# Side-chain replacements in a minibinder against a CheX-like protein

The target, a chemotaxis phosphatase CheX-like domain-containing protein from Thermodesulfobacteriota: MQASSISDYIKKAVEEVIGTYLAKTPVLKDTKVKRENTELKDISVIIGLASEKLEGVFIVSYDKRIIFDFMKNVLGENVEEINKDVIDAGGELTNQICGVFRREFEKTGITLQASTPSIVTGKDHKIEIPSKIPRMVFLYQIDGNKDLMIEFGLVKK

The starting 77-residue binder: NPTIDFLREAMFINALGEEEAELTMKYGDLNLAYIVRNGKAAFYITDEDGNIIEEIPIEDNFTQENLLRVADVLESN

A model of the two together, with the target as the first chain:
């Protein structure tokens, strides 16, 4: 069981899902420890993770244009502003990324259960997680200017 | 980023409850280690002469403060 394999699972999840639905290759631009001043993007999606012995969190924060591209490519819908359909699509895209991650994570012998997504929008929105799960941040970019930021953490129960 | 890879490995070793572990890496003139013995874990940052710059004990689960402290010490040196 290898911690570096877990980070490879995140990479696989983002590359597979973004490649499948957007025909794009995301580029990892930065990896860091979550800080109070780490800025969230336009739409943030929170999925809780759990197993018998572990609890965690999987957050994806998107430039809204990524969700617009997803809707255009998958649903044939052209949208230019955040609405209920965009929010629902953001949740679905995140379910796909988290789903691939959880499938890769099973290589460790542990099956992670995922919550339904919680979605937050609004200028300068903040996310406060009640459990004190430390998080790492993975900043990807699509098309050189569309940020996709993942926050992930896992602790013992 | 090798430093963040190191911190991710340590976090997951801690989360999975490893009783024995040793991760080391070089960061410029510093040495960074995460050592678990008999379930007791700590980060150690030493200079090139072996002097301890920072020792950060981990009492059960990692906290965000633990990770930030390691990152801050490395960024300051």
């Amino acid at each position: 069981m290898q911690a570096s394999s877990i980070s490879d699972y995140i990479k696989k999840a983002v590359e597979e899902v973004i490649g499948t639905y957007l025909a794009k290759t995301p580029v990892l631009k930065d990896t860091k420890v979550k800080r109070e001043n780490t800025e969230l993007k336009d739409i943030s999606v929170i999925i809780g993770l759990a197993s018998e012995k572990l609890e965690g969190v999987f957050i994806v924060s998107y430039d809204k244009r990524i969700i617009f591209d997803f809707m255009k490519n998958v649903l044939g819908e052209n949208v230019e502003e955040i609405n209920k359909d965009v929010i629902d699509a953001g949740g679905e895209l995140t379910n796909q990324i988290c789903g691939v991650f959880r499938r890769e994570f099973e290589k460790t012998g542990i099956t992670l259960q995922a919550s339904t997504p919680s979605i937050v929008t609004g200028k300068d929105h903040k996310i406060e997680i009640p459990s004190k799960i430390p998080r790492m941040v993975f900043l990807y970019q699509i098309d050189g200017n569309k940020d996709l930021m993942i926050e992930f953490g896992l602790v013992k129960k | 980023n090798p430093t963040i890879d190191f911190l991710r490995e340590a976090m997951f070793i801690n989360a999975l409850g490893e009783e024995e572990a040793e991760l080391t890496m070089k960061y410029g003139d510093l040495n960074l280690a995460y050592i678990v013995r008999n379930g007791k874990a700590a980060f150690y940052i030493t200079d090139e002469d072996g002097n301890i710059i920072e020792e950060i004990p981990i009492e059960d689960n990692f906290t965000q403060e633990n990770l930030l402290r390691v990152a801050d010490v490395l960024e300051s040196n």

Binder helix 1 lies across target helix and strand residues, including I6, S7, F138 and F152. A binder loop meets target K156, and helix 2 sits against target V33, R35 and P134.

All structures and effects here come from a predictive model, and real binding may differ. Each candidate is made from and compared with the working design, the best so far. Residues belong to the binder unless marked as the target's.

## Candidate 1

Q: In helix 1, I4 rests on target T31 and K32. Would I4S change predicted binding?

A: No, essentially not. Serine loses target K32 but hydrogen-bonds to the backbone of target T31, perhaps an even trade. I4 stays.

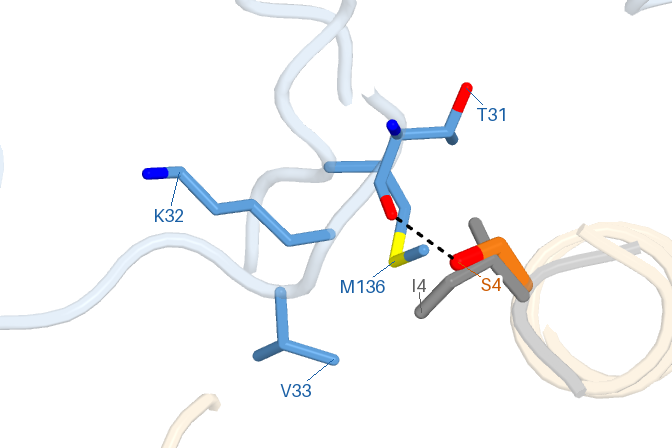
I4S beside target T31 and K32, with the old side chain gray, the new one orange and target residues blue. Only one of the repeated predictions is pictured each time, with dashes for its possible hydrogen bonds; only those that persist from model to model count as bonds in the text.

## Candidate 2

Q: Loop residue D60 and helix 2 residue D72 form salt bridges with target K156 and R35 respectively, while loop residue F62 grazes target K132 and P134. Do D60Q, F62Y and D72W make a better binder?

A: No, a worse one is predicted, with no reliable pose. Removing two acids that face basic residues may contribute.

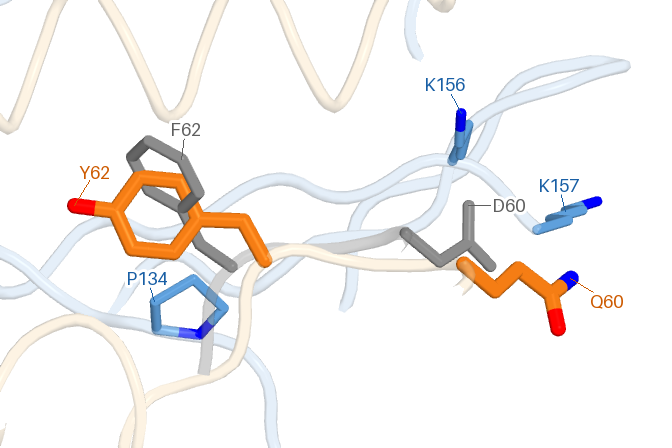
F62Y and D60Q near target P134, K156 and K157.

## Candidate 3

Q: Loop residue N61 hydrogen-bonds to the target backbone at K156, as does helix 2's Q64 at target K34 and R35. Do N61Q and Q64D reduce binding?

A: Yes, predicted binding falls. The pose is uncertain, and the two effects cannot be separated.

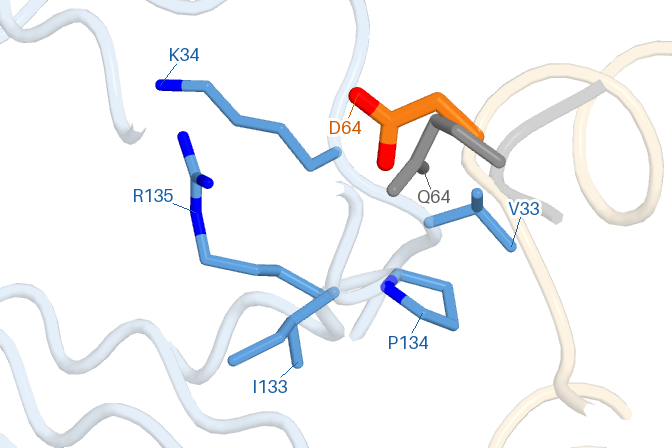
Q64D laid onto the working design's pose, near target K34, P134 and R135.

## Candidate 4

Q: Besides bonding to the target backbone, Q64 leans on target P134. Does the Q64Y variant bind less or more avidly?

A: Less avidly, by prediction. No dependable pose emerges, but a bulky ring may fit poorly against this stretch of backbone.

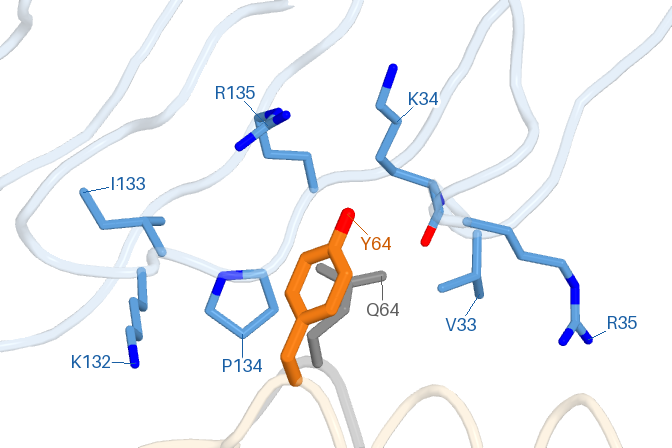
Q64Y near target K34, R35 and P134.

## Candidate 5

Q: L16 in helix 1 touches target M1, loop residue G17 grazes target K156, and L67 in helix 2 meets target V33. Are L16V, G17A and L67Q together a downgrade?

A: No, a predicted lateral move, and none is kept. Q67 retains target V33, adds target P134 and M136, and bonds to the backbone of target R135. Losses elsewhere, including D60's salt bridge, may offset this.

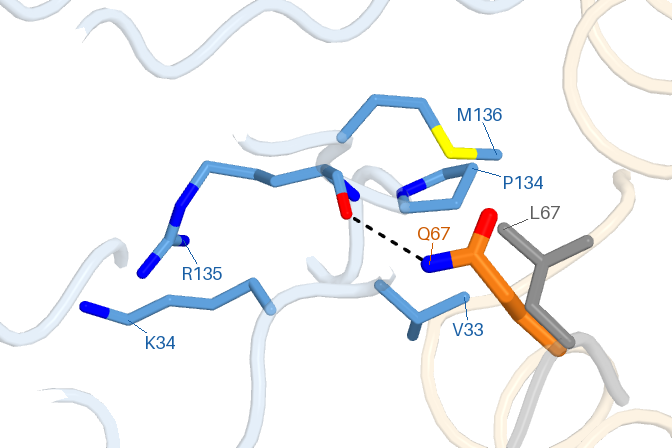
L67Q among target V33, P134, R135 and M136.

## Candidate 6

Q: Loop residue T63 only brushes target P134. Would T63S alter binding?

A: Yes, it is expected to weaken it. Serine lacks threonine's methyl group, but the pose is unresolved and the contacts do not explain the loss.

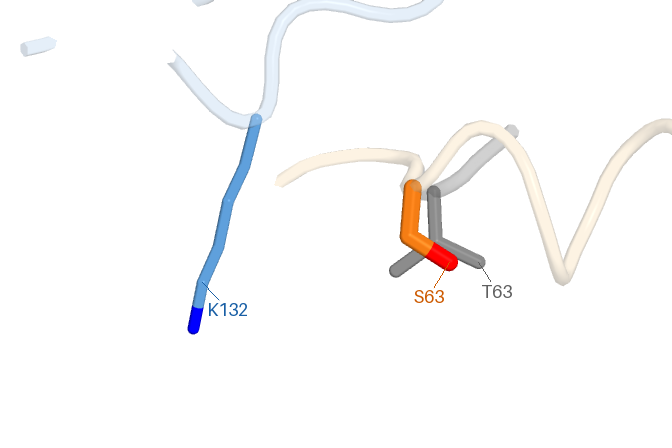
T63S near target K132.

## Candidate 7

Q: L67 lies against target V33. Does L67S make a better binder?

A: No, a worse one in the model, without a trustworthy pose. Since glutamine is tolerated in candidate 5, serine's short reach may matter more than its polarity.

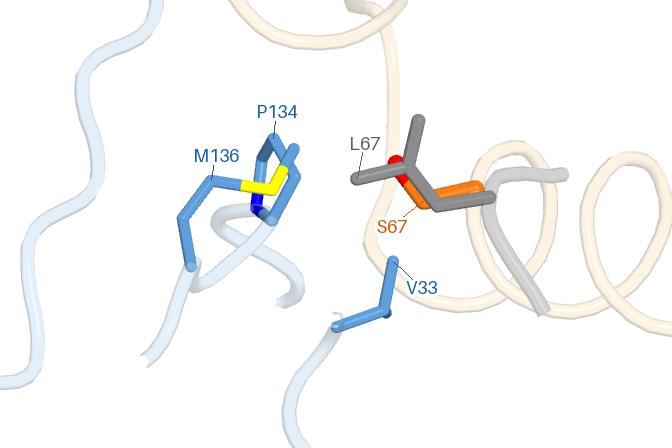
L67S facing target V33, P134 and M136.

## Candidate 8

Q: The Q64 amide reaches the target backbone at K34 and R135. Does Q64N reduce binding?

A: Yes, computed binding drops, and placement is uncertain. Asparagine keeps the amide but is one carbon shorter, probably too short for the same bonds.

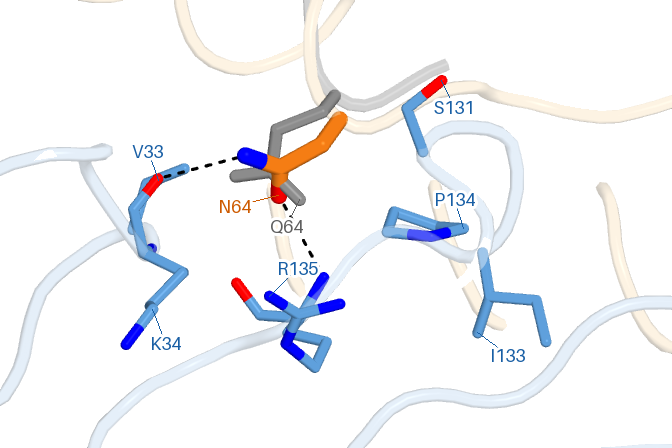
Q64N near target K34, P134 and R135.

## Candidate 9

Q: In helix 1, F12 contacts target A3, I6 and F152, and A15 meets target V155; Q64 bonds to the target backbone. With F12R, A15E and Q64Y, is binding less or more avid?

A: Less avid, as modelled, with no settled pose. Charges on nonpolar surfaces may hurt, though Q64Y alone already does.

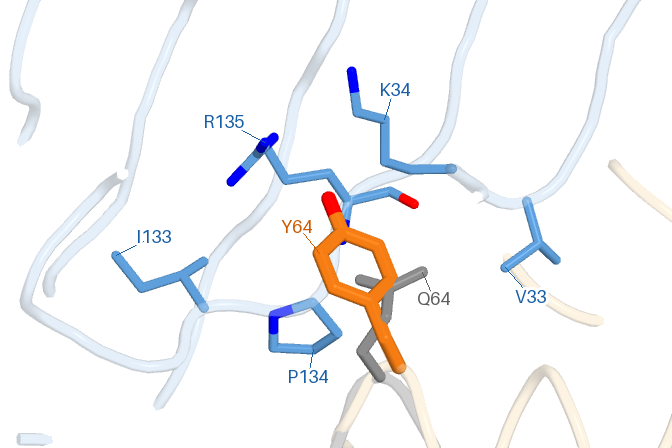
Q64Y laid onto the working design's pose, beside target K34, P134 and R135.

## Candidate 10

Q: Q64 hydrogen-bonds to the target's main chain at K34 and R135. Should Q64E be considered a downgrade?

A: Yes, a predicted downgrade, lacking a reliable pose. Glutamate matches glutamine's size but cannot donate hydrogen bonds, and its charge may sit badly beside backbone carbonyls.

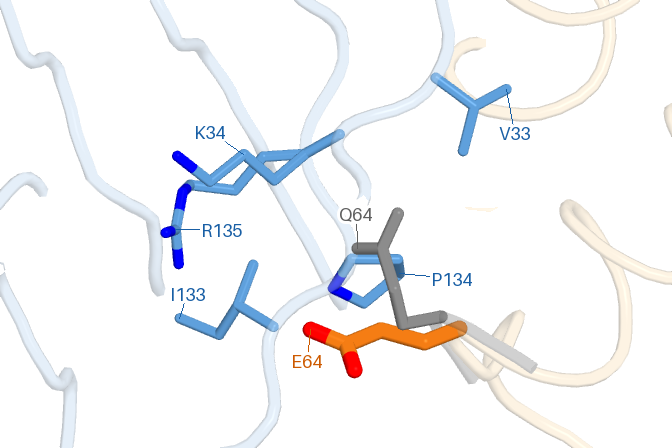
Q64E near target K34, P134 and R135.

## Candidate 11

Q: In helix 1, the N14 backbone hydrogen-bonds to target K156. Would N14S leave the binder binding any differently?

A: Yes, more weakly, by prediction. The pose is unclear, and a bond made through the backbone does not explain why the side chain matters.

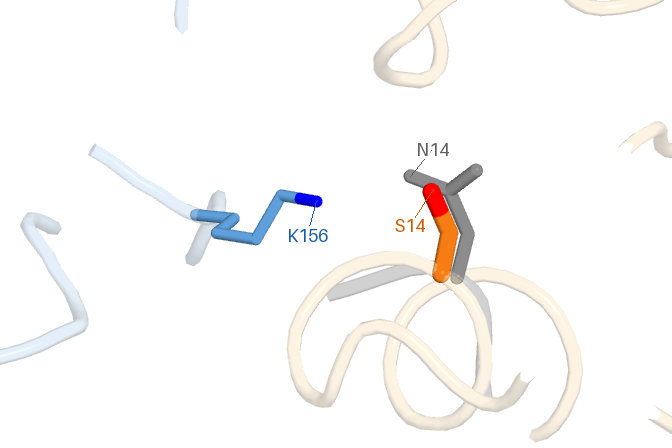
N14S beside target K156.

## Candidate 12

Q: A71 in helix 2 scarcely reaches target R35. Does A71V make a better binder?

A: Yes, the model says it does, and V71 joins the working design. Valine only skims target V33 and R35, so the benefit may be indirect. M11 gains target M136 and F12 trades target F152 for F105, while E75 loses its salt bridge to target R35.

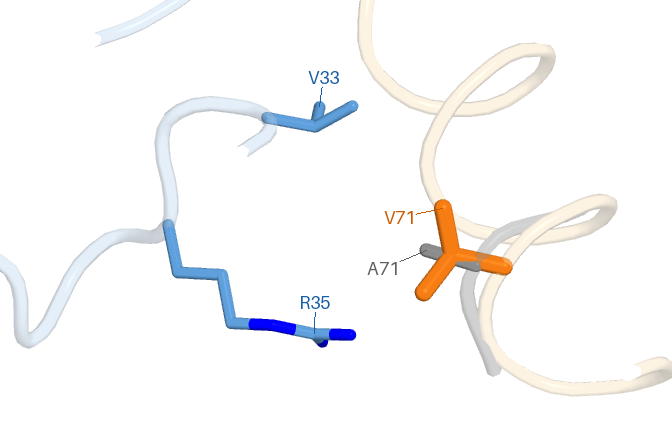
A71V near target V33 and R35.

## Candidate 13

Q: N14 sits by target K156, its backbone's hydrogen-bond partner. Does N14Q reduce binding?

A: Yes, predicted binding declines. Q14 merely brushes target L154, V155 and K156, and D60 loses its hydrogen bond and salt bridge to target K156. The longer amide may unsettle this corner.

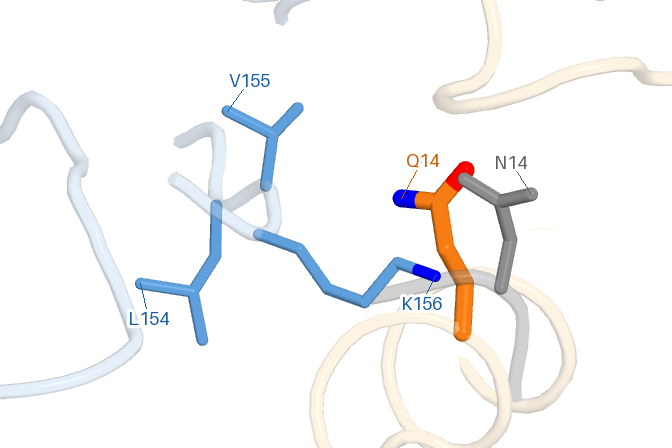
N14Q alongside target L154, V155 and K156.

## Candidate 14

Q: F62 makes only glancing contact with target K132 and P134. Does the F62I variant bind less or more avidly?

A: More avidly, as computed, so I62 is carried forward. It still just grazes target P134, while M11 gains target P134 and loses target G153. A smaller, branched loop residue may let its neighbours settle better.

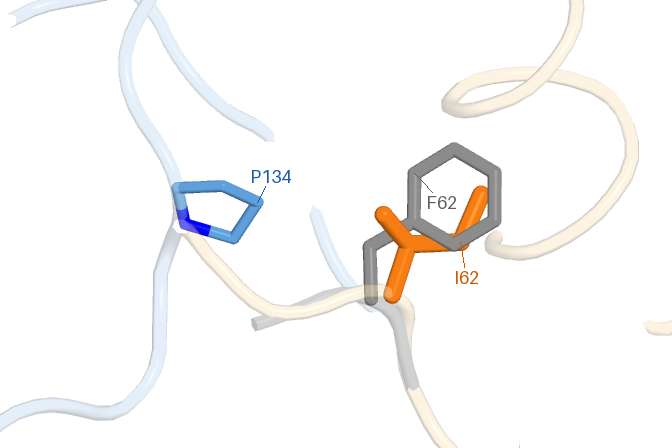
F62I beside target P134.

## Candidate 15

Q: R8 in helix 1 touches target I6 and hydrogen-bonds to target S7, I62 grazes target P134, and Q64 bonds to the target backbone. Are R8I, I62V and Q64M a downgrade?

A: No, a large predicted upgrade, and all are kept. I8 nestles against target I6, M136 and F138, while D5 now bonds to target S7. V62 brushes target P134 and V155, and M64 rests on target K34 and P134 without glutamine's bonds. Replacing a charge beside a hydrophobic patch plausibly helps, but no replacement is isolated.

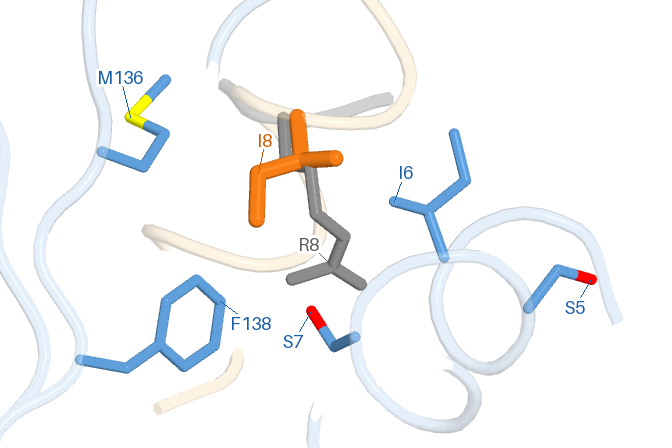
R8I among target I6, S7, M136 and F138.

## Candidate 16

Q: D60 pairs with the charge of target K156. Would D60Y change binding?

A: No, predicted binding is essentially the same, and D60 stays. Tyrosine lies against target K156 and K157, with hydrogen bonds to both, which may compensate for the salt bridge.

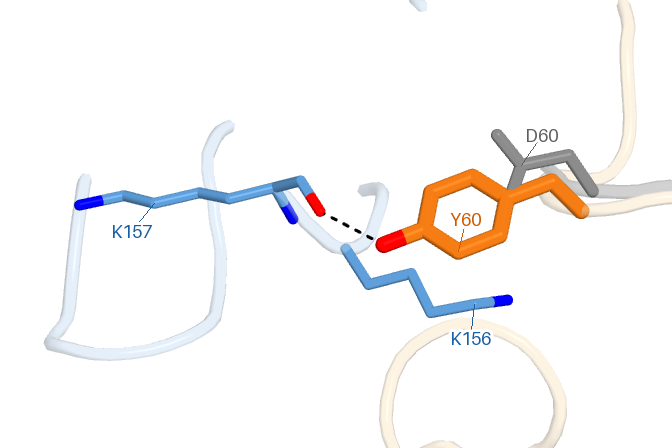
D60Y beside target K156 and K157.

## Candidate 17

Q: I8 contacts target I6, M136 and F138, and M64 contacts target K34 and P134. Do I8L and M64Q make a better binder?

A: Yes, by prediction, and both enter the working design. L8 keeps target I6 and M136 and exchanges target F138 for F152. Q64 restores the bonds to the target backbone at K34 and R135. Either leucine's shape or those bonds, or both, could account for the gain.

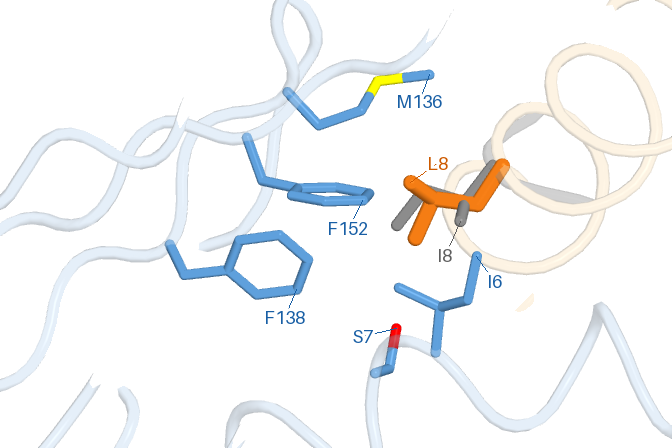
I8L among target I6, M136, F138 and F152.

## Candidate 18

Q: F12 now sits against target I6, F105, T108 and I110, while D60 hardly reaches target K156. Do F12L and D60A reduce binding?

A: No, modelled binding holds, though neither is kept. L12 touches target M1 and I6, and A60 has no lasting contact. L16 picks up target I110, perhaps covering for the lost ring.

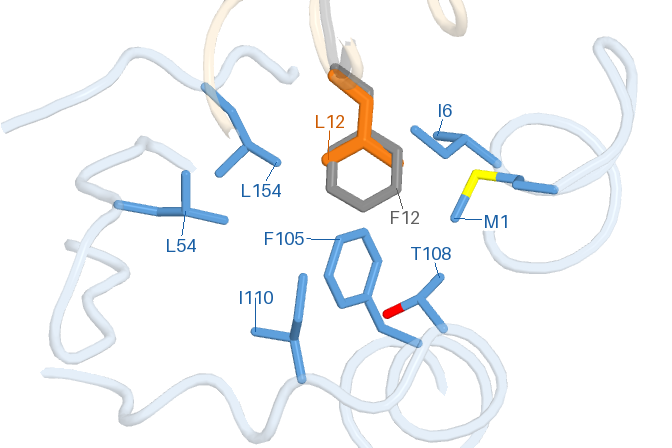
F12L near target M1, I6, F105 and I110.

## Candidate 19

Q: L8 meets target I6, M136 and F152. In helix 2, L68 rests on target V33 and R35, and D72 forms a salt bridge with target R35. With L8Y, L68F and D72I, is binding less or more avid?

A: Far less avid, by prediction, with no credible pose. Crowding by the larger rings or loss of the salt bridge could be responsible.

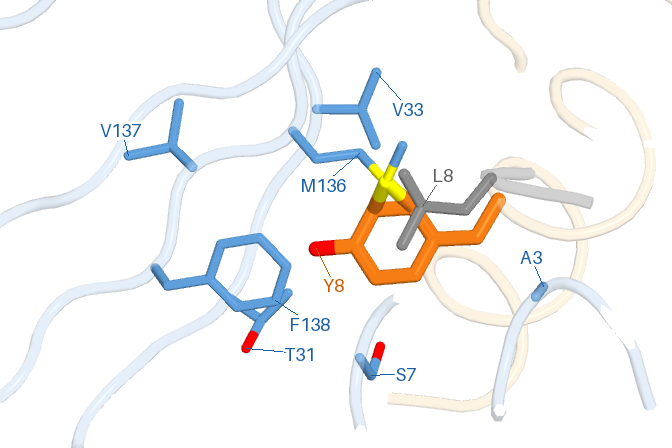
L8Y near target S7, M136 and F138.

## The resulting design

The best design is candidate 17: NPTIDFLLEAMFINALGEEEAELTMKYGDLNLAYIVRNGKAAFYITDEDGNIIEEIPIEDNVTQENLLRVVDVLESN

It differs from the start by R8L, F62V and A71V and is predicted to bind far better, with a confidently modelled interface.

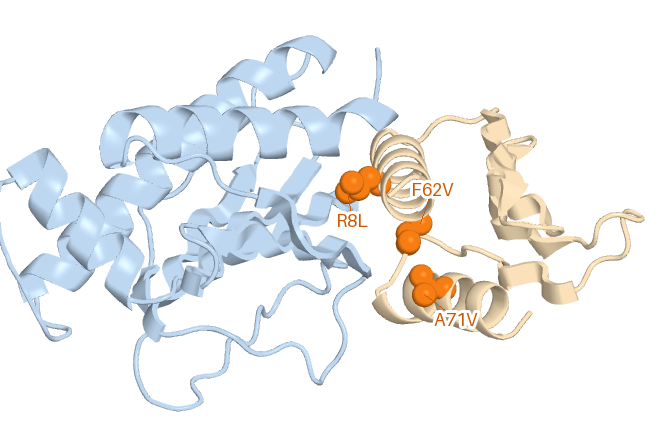
The final complex, target pale blue and binder pale orange, with R8L, F62V and A71V as orange spheres.

## What this target wants

The predictions favor a nonpolar face on helix 1: L8 against target I6, M136 and F152, flanked by L7, M11, F12 and A15. Position 8 appears to suit an aliphatic side chain, and position 12 accepts phenylalanine or, alongside D60A, leucine.

On helix 2, they favor glutamine at 64, with the reach and donor group to bond to the target backbone at K34 and R135. Methionine appears there only within a winning combination. L67, L68 and V71 cover target V33, and D72 pairs with target R35. In the loop, they favor a branched aliphatic residue at 62, while position 60 is permissive.

They disfavor asparagine, glutamate or tyrosine at 64, serine at 63 or 67, and serine or glutamine at 14. Charges at 12 and 15, rings at 8 and 68, and loss of D72 also deserve caution, though each is tested only in combination.